# Side-chain swaps in a minibinder against a bacterial nucleotidyltransferase domain

The binder covers a stretch of β-sheet and the neighbouring helices on its target, a bacterial nucleotidyltransferase domain-containing protein. This surface offers exposed strand edges, hydrophobic patches and scattered charges.

Target: MNAQTHNISRLIRKNVNEIDDNAEIILYGSRARGDERIDSDWDILVLTDYPVSLEKEKIFRDKLYTLEINDTI

Starting binder, 87 residues: MKIYLSNKEEASVPYVLKKSIKKGNTKEEAIKKIEKGKKYKLIYDGYMYTIKDVSYDEDKKIFKFISDKGLIITKSLEDLEDLIRLN

In silico complex, binder last:
């Protein structure tokens, strides 16, 4: 995993853990394969111990959206 | 940034399959572990699908996934999505 991916992954981990310290965080897509382009998206799967809902998904999405805007991801 | 939320009991099909095969299980044994009481998730072309059926064609060496909406996805073991756990 390259340095950019390491730095962004750390930020993702920090922000997800602020919502749910027990969540598992999985990177997938081109950045996990290593064939990403500079403008490739970040594909994140968050695994929780509780049932999924659209409301909870929005909480994680809003948190990571704020991260993306503030850190120019 | 695309974020999908899933329950650990609904873990990603590629993750479960690759982990089981790495431990020495056959493809059929790996599939049986998924089919017994967990909802399947598969990320394909940037979207997450709920998979209702998984099978393996030994002759062609491909997995066949059928989504709950009827989409058919085929992938070899090598083509299954690479997944990196960040924590």
């Amino acid at each position: 995993m390259n340095a950019q991916t390491h730095n962004i992954s750390r930020l993702i981990r920090k922000n997800v853990n602020e919502i749910d310290d027990n969540a598992e965080i999985i990177l997938y897509g081109s950045r996990a394969r290593g064939d990403e382009r500079i403008d490739s998206d970040w594909d994140i799967l968050v695994l929780t111990d509780y049932p999924v809902s659209l409301e909870k998904e929005k909480i994680f999405r809003d948190k990571l959206y704020t991260l993306e805007i503030n850190d120019t991801i | 940034m695309k974020i999908y939320l899933s329950n650990k009991e609904e873990a990603s099909v590629p993750y479960v399959l690759k982990k089981s095969i790495k431990k020495g299980n056959t493809k059929e044994e790996a599939i049986k572990k998924i089919e017994k009481g967990k909802k399947y998730k598969l990320i394909y072309d940037g979207y997450m699908y709920t998979i209702k059926d998984v099978s393996y064609d030994e002759d062609k060496k491909i997995f066949k996934f059928i989504s709950d909406k009827g989409l058919i996805i085929t992938k070899s073991l090598e083509d299954l999505e690479d997944l990196i756990r960040l924590n």

All structures here are computed, as is every verdict on whether binding rises, falls or holds steady. The binder's first strand pairs with target residues 42–48, and its tail runs along target residues 24–27. Swapped residues always belong to the binder, and the partners they touch belong to the target. Each variant is built on and compared with the running best, which stays unchanged unless stated.

## p.Leu5Ala, p.Ser6Lys and p.Asn7Ser

Leu5 fills a pocket between the target's Val46, Val52 and Phe60, Ser6 pairs strands, and Asn7 hydrogen-bonds to the Asp49 and Tyr50 backbone. The combination is predicted to be neutral. Ala5 reaches less of the pocket and Ser7 loses the hydrogen bonds, but a salt bridge from Lys6 to Glu57 may compensate.

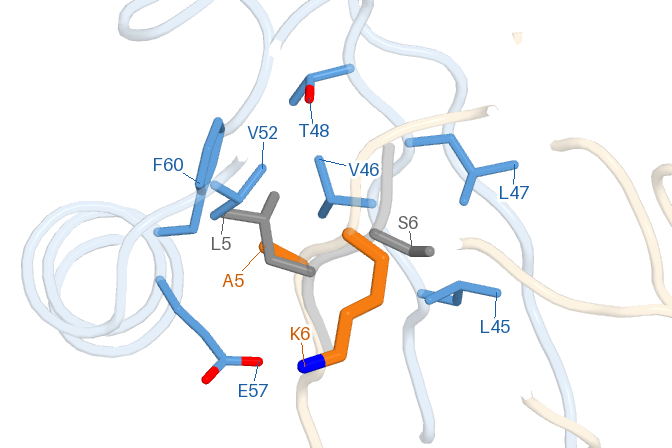
p.Leu5Ala and p.Ser6Lys near target Val46, Glu57 and Phe60, with old side chains gray, new ones orange and target residues blue. The close-ups each come from a single predicted structure, whose polar contacts are dashed; the text follows the consensus of the predictions, so the two can differ.

## p.Leu5Phe and p.Leu86Phe

Leu5 occupies its pocket, while Leu86 in the tail rests against Ser9, Ile25 and Leu27. Predicted binding is about the same. Phe5 retains Val46, Val52 and Phe60, and Phe86 trades Leu27 for Ile12, suggesting that both sites accommodate a ring.

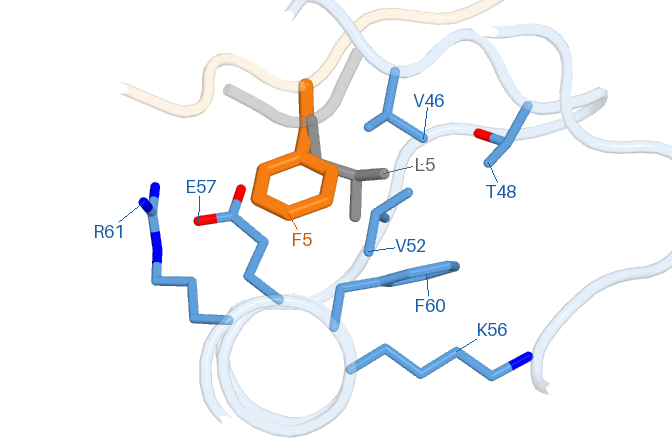
p.Leu5Phe beside target Val46, Val52 and Phe60.

## p.Ile3Arg

Ile3, in the first strand, lies against Arg61 and Leu64. The swap is a predicted loss, with no reliable placement of the binder. A positive charge beside the target's Arg61 is a plausible cause.

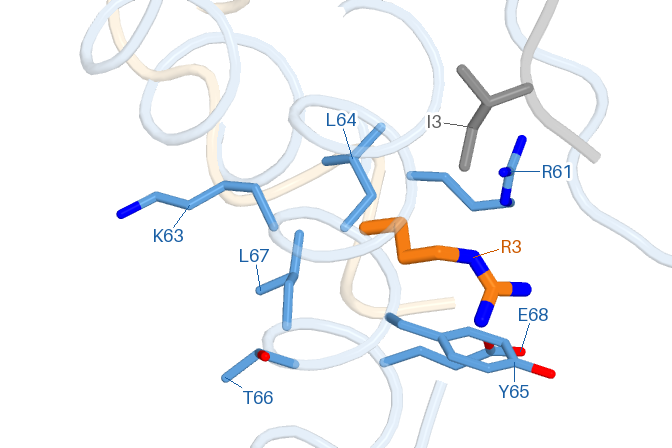
p.Ile3Arg laid onto the earlier pose, near target Arg61 and Leu64.

## p.Leu5Asp and p.Glu10Gly

Leu5 sits in the pocket, and Glu10, in a loop, only grazes Val52. This variant is a poorer predicted binder, and its position is uncertain. Burying a carboxylate near the target's Phe60 and Glu57 is probably costly, though glycine may also loosen the loop.

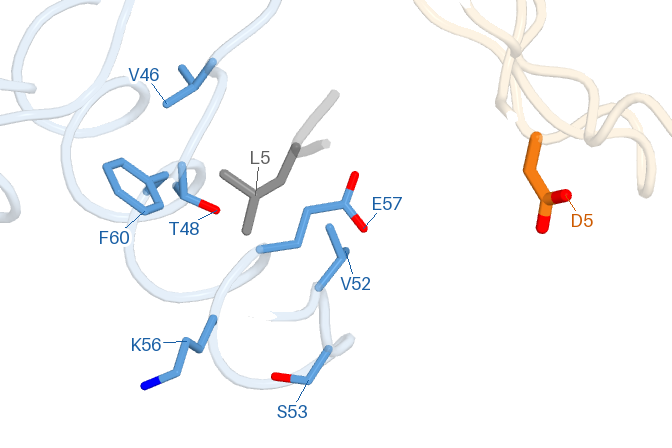
p.Leu5Asp laid onto the earlier pose, near target Val46, Glu57 and Phe60.

## p.Leu5Met and p.Ser12Tyr

Leu5 contacts the pocket, while Ser12, in a loop, hardly reaches Leu45. The result is a large predicted gain, and this becomes the running best. Met5 keeps the main pocket contacts, and Tyr12 spreads across Ile26, Leu45 and Leu47. Covering that hydrophobic patch likely helps, although the swaps are not tested separately.

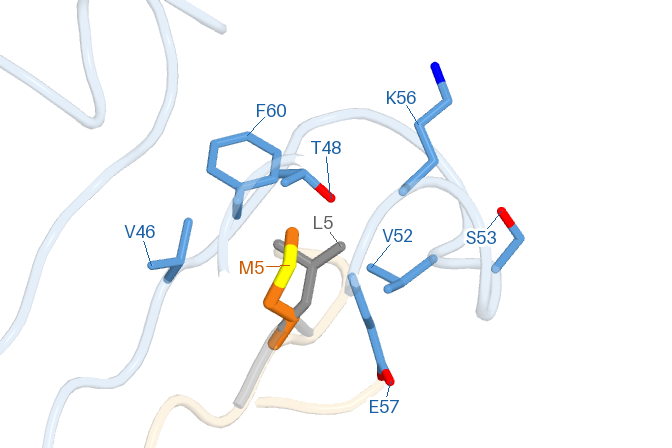
p.Leu5Met among target Val46, Val52, Glu57 and Phe60.

## p.Lys2His, p.Asn7Thr and p.Lys8Ala

Lys2 pairs with Trp42 and Ile44, and Asn7 hydrogen-bonds to Tyr50. Lys8, just past the strand, lies along Leu47 and forms a salt bridge with Asp49. Together the swaps are predicted to diminish binding. His2 loses the Ile44 pairing, Thr7 shifts to Val52, and Ala8 merely brushes Thr48. Any of these could contribute.

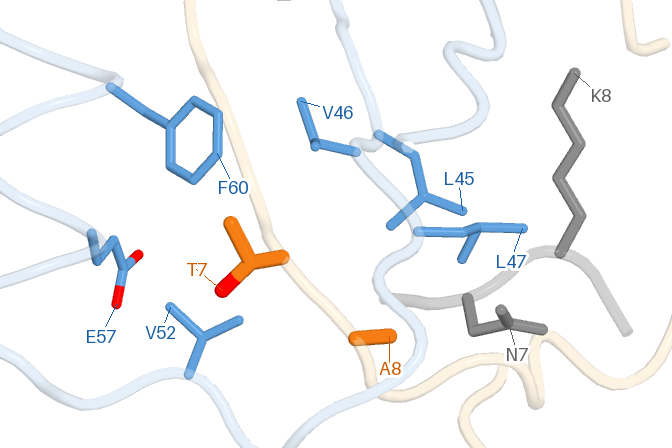
p.Lys8Ala and p.Asn7Thr near target Leu47 and Val52, with the old binder laid onto the new pose.

## p.Met5Leu and p.Met48Leu

Met5 holds the pocket, and Met48, in the third strand, touches Tyr28 and Leu45. The pair comes out behind in the prediction. Leu5 regains its original contacts, while Leu48 loses Leu45. Flexible methionine may fit better at either site.

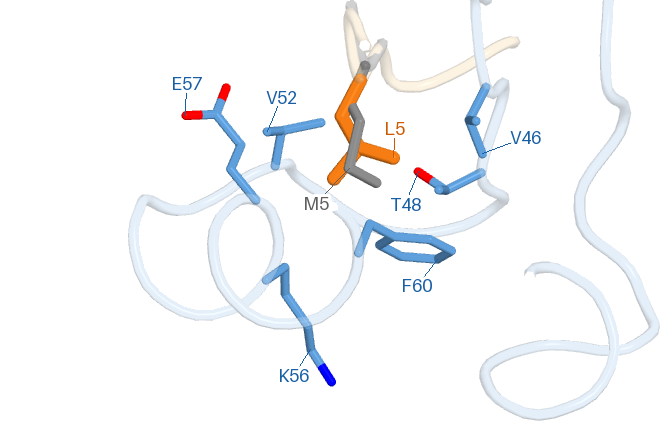
p.Met5Leu beside target Val46, Val52 and Phe60.

## p.Lys8Gln and p.Tyr12Trp

Lys8 bridges to Asp49, and Tyr12 covers the hydrophobic patch. The prediction is a loss. Gln8 stays in contact but cannot form a salt bridge, and Trp12 misses Ile26, so charge and ring shape may both matter.

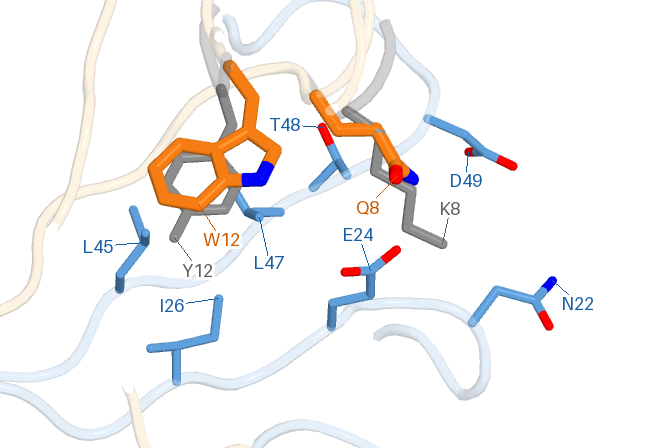
p.Lys8Gln and p.Tyr12Trp near target Ile26, Leu47 and Asp49.

## p.Asn7Glu, p.Tyr12Asp and p.Arg85Tyr

Asn7 bonds to Tyr50, Tyr12 covers the patch, and Arg85 in the tail forms a salt bridge with Glu24. These swaps are predicted to be deleterious. Glu7 loses the hydrogen bond, Asp12 makes no lasting contact, and Tyr85 moves to Ile26. Uncovering the patch and losing the bridge are both plausible costs.

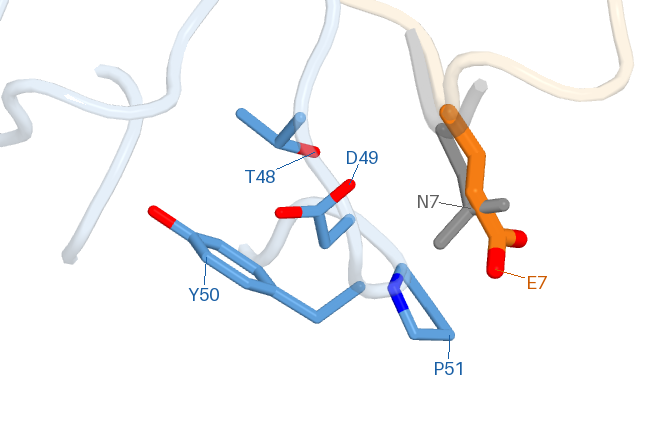
p.Asn7Glu beside target Asp49, Tyr50 and Pro51.

## p.Asn7Tyr

Asn7 ends the first strand, hydrogen-bonded to the Tyr50 backbone. Predicted binding holds steady. Tyr7 lies against Asp49, Tyr50 and Pro51, perhaps making up in surface contact for the lost bond.

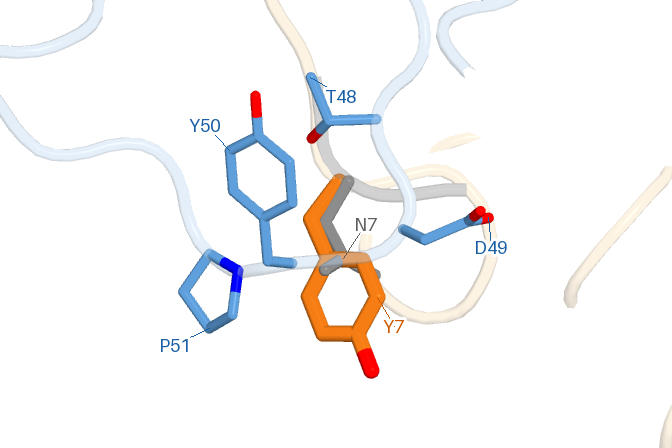
p.Asn7Tyr beside target Asp49, Tyr50 and Pro51.

## p.Lys8Leu

Lys8 touches Leu47, bonds to the Asn22 backbone and bridges to Asp49. Leucine gives a poorer predicted binder. Only the backbone pairing with Thr48 survives, suggesting that this acidic corner suits a long, positive side chain.

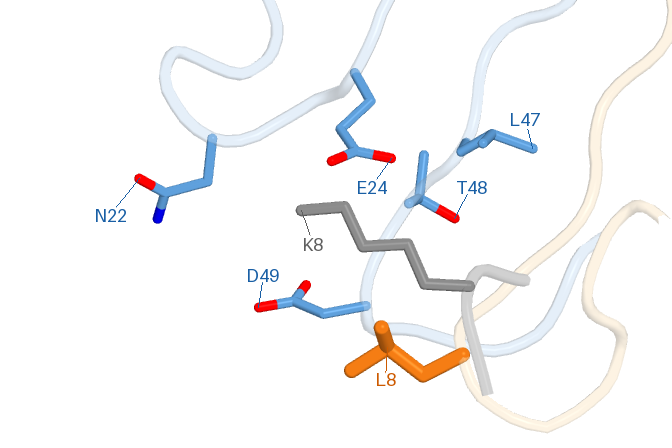
p.Lys8Leu near target Glu24, Leu47 and Asp49.

## p.Arg85Glu

Arg85 pairs its charge with Glu24. The reversal is predicted to diminish binding. Glu85 only skims Ile25, and the missing salt bridge, possibly compounded by repulsion, is the likely reason.

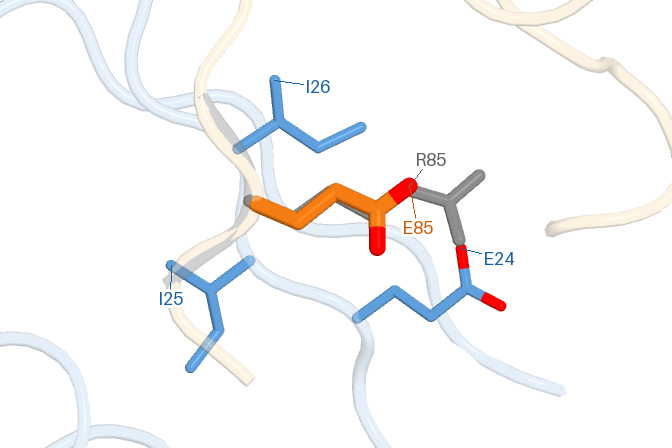
p.Arg85Glu near target Glu24, Ile25 and Ile26.

## p.Lys8Glu, p.Arg85Phe and p.Leu86Ser

Lys8 and Arg85 bridge to Asp49 and Glu24, while Leu86 nestles against Ile12, Ile25 and Leu27. A large predicted loss follows. The binder shifts, Glu8 and Phe85 keep no stable contact, and Ser86 just grazes Arg13. Removing both positive charges from an acidic area probably contributes.

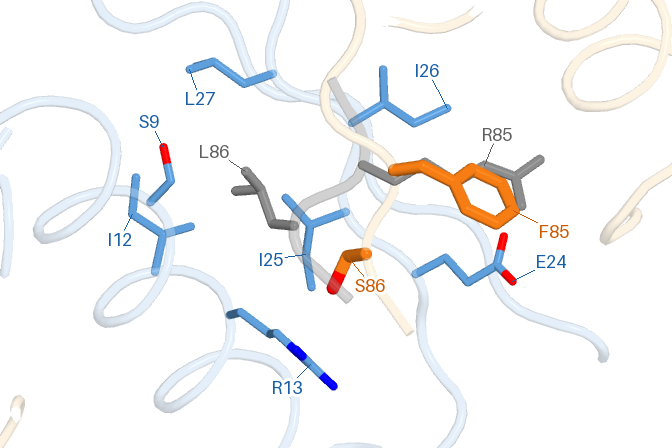
p.Leu86Ser and p.Arg85Phe near target Arg13, Glu24 and Ile25.

## p.Asn7Asp, p.Arg85Glu and p.Asn87Val

Asn7 bonds to Tyr50, Arg85 bridges to Glu24, and the terminal Asn87 bonds to the Ala23 and Ile25 backbone. The variant comes out behind in the prediction. Asp7 and Val87 lose those bonds, and Glu85 sits near the like-charged Glu24. The swap at 85, already a predicted loss alone, may be enough to explain this.

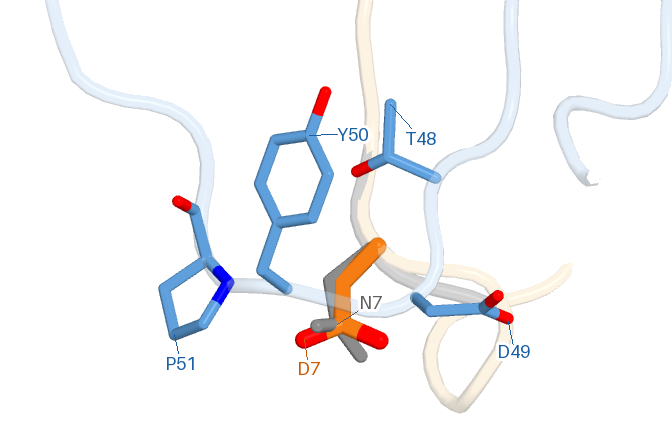
p.Asn7Asp beside target Asp49 and Tyr50.

## p.Leu86Lys

Leu86 contacts Ser9, Ile12 and Leu27 and pairs its backbone with Ile25. Lysine is predicted to boost binding greatly, making this the running best. Lys86 has no persistent partner, and the tail loses other contacts too. Elsewhere, the binder's Lys2 and Lys8 gain salt bridges to Asp43 and Glu24. The interface may settle differently, but the local contacts do not explain the gain.

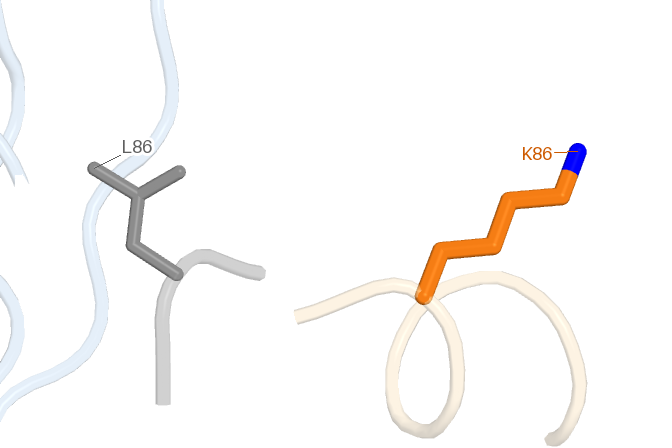
p.Leu86Lys, with the old binder laid onto the new pose and no target residue close enough to draw.

## p.Ile3Ser, p.Ser6Val and p.Asp45Leu

Ile3 lies against Arg61 and Leu64, Ser6 pairs with Val46 and Thr48, and Asp45, in a loop, scarcely meets Arg33. The set is predicted to be beneficial and becomes the running best. Ser3 and the binder's Leu45 make little contact, while Val6 keeps the pairing and adds contact with the target's Leu45. Valine's hydrophobicity and preference for strands may help, though its share is not isolated.

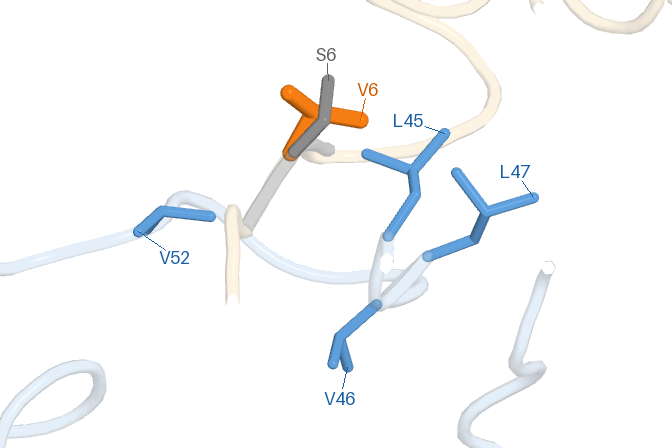
p.Ser6Val beside target Leu45, Val46 and Leu47.

## p.Asn7Tyr, p.Tyr15Ala and p.Met48Asn

Asn7 bonds to Tyr50. Tyr15, in the first helix, bonds to Glu24 and touches Leu47, while Met48 covers Tyr28 and Leu45. This is a far poorer predicted binder, with no dependable pose. Since tyrosine at 7 is neutral in an earlier prediction, suspicion falls on the hydrophobic surface removed at 15 and 48.

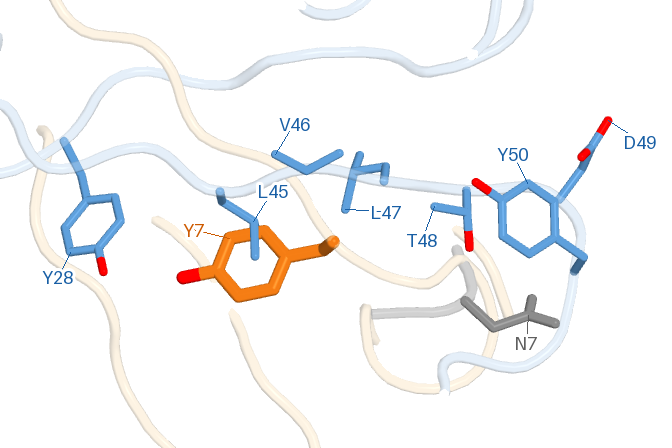
p.Asn7Tyr laid onto the earlier pose, near target Thr48, Asp49 and Tyr50.

## p.Ser3Tyr and p.Asn87Asp

Ser3 makes only glancing contacts, and Asn87 now bonds to Arg13 and Leu27. The pair is a predicted loss. Tyr3 reaches Ile44, Arg61 and Leu64, but Asp87 lets go and the binder's Val6 loses its contact with the target's Leu45. Either a crowded strand or a released tail could be responsible.

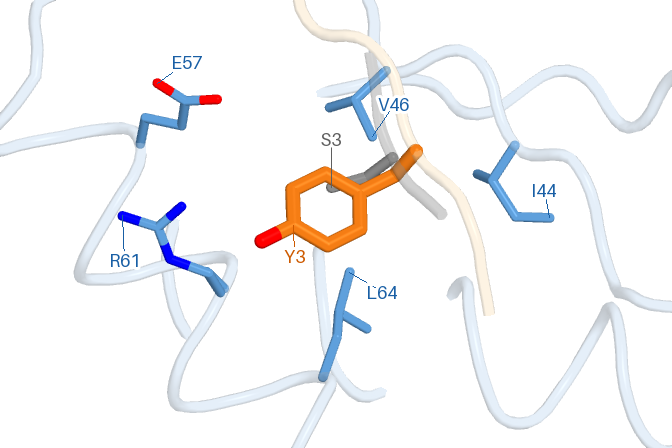
p.Ser3Tyr near target Ile44, Arg61 and Leu64.

## p.Asn7Lys

Asn7 still bonds to the Tyr50 backbone. Lysine is predicted to be deleterious. Lys7 touches Asp49, Tyr50 and Pro51 without a hydrogen bond or salt bridge. Tyrosine also gives up that bond, so lysine may simply compensate less well than a ring.

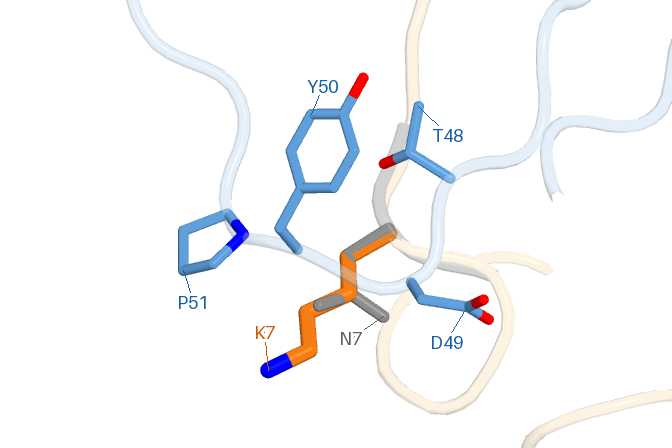
p.Asn7Lys beside target Asp49, Tyr50 and Pro51.

## What this target wants from a binder

The best design carries p.Ile3Ser, p.Leu5Met, p.Ser6Val, p.Ser12Tyr, p.Asp45Leu and p.Leu86Lys. It is a far better predicted binder than the start, with a confidently modelled interface.

Final binder: MKSYMVNKEEAYVPYVLKKSIKKGNTKEEAIKKIEKGKKYKLIYLGYMYTIKDVSYDEDKKIFKFISDKGLIITKSLEDLEDLIRKN

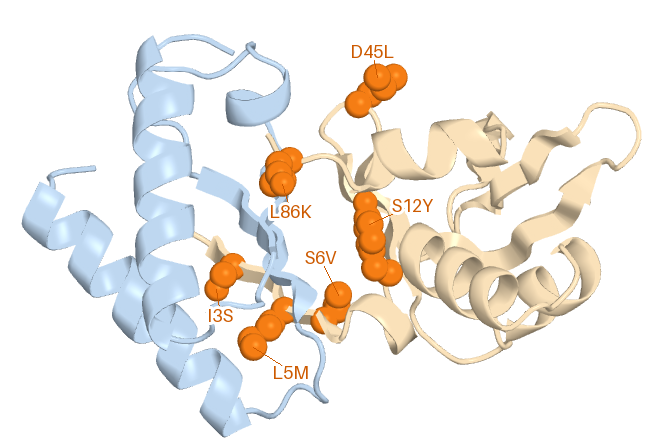
The final complex, with the target pale blue, the binder pale orange and side chains that differ from the start as orange spheres.

The predictions favor a binder strand paired with target residues 42–48, anchored by Met1 near the target's Trp42 and Leu64 and by a hydrophobic residue, here Met5, in the pocket by Phe60. The binder's Val6, Tyr12, Tyr15, Ile43 and Met48 together cover the target's Ile26, Tyr28, Leu45 and Leu47, a face that appears to reward aromatic and aliphatic side chains.

At the rim, the predictions favor Lys8 near the target's Glu24 and Asp49, asparagine or tyrosine at binder position 7, and lysine over leucine at 86, for reasons that remain unclear. Small serine suffices at 3. They disfavor arginine at 3, lysine at 7, leucine at 8 and, while the tail lies by Glu24, glutamate at 85. Combined swaps also caution against acidic residues at 5, 8 or 12 and against trimming Tyr15 and Met48.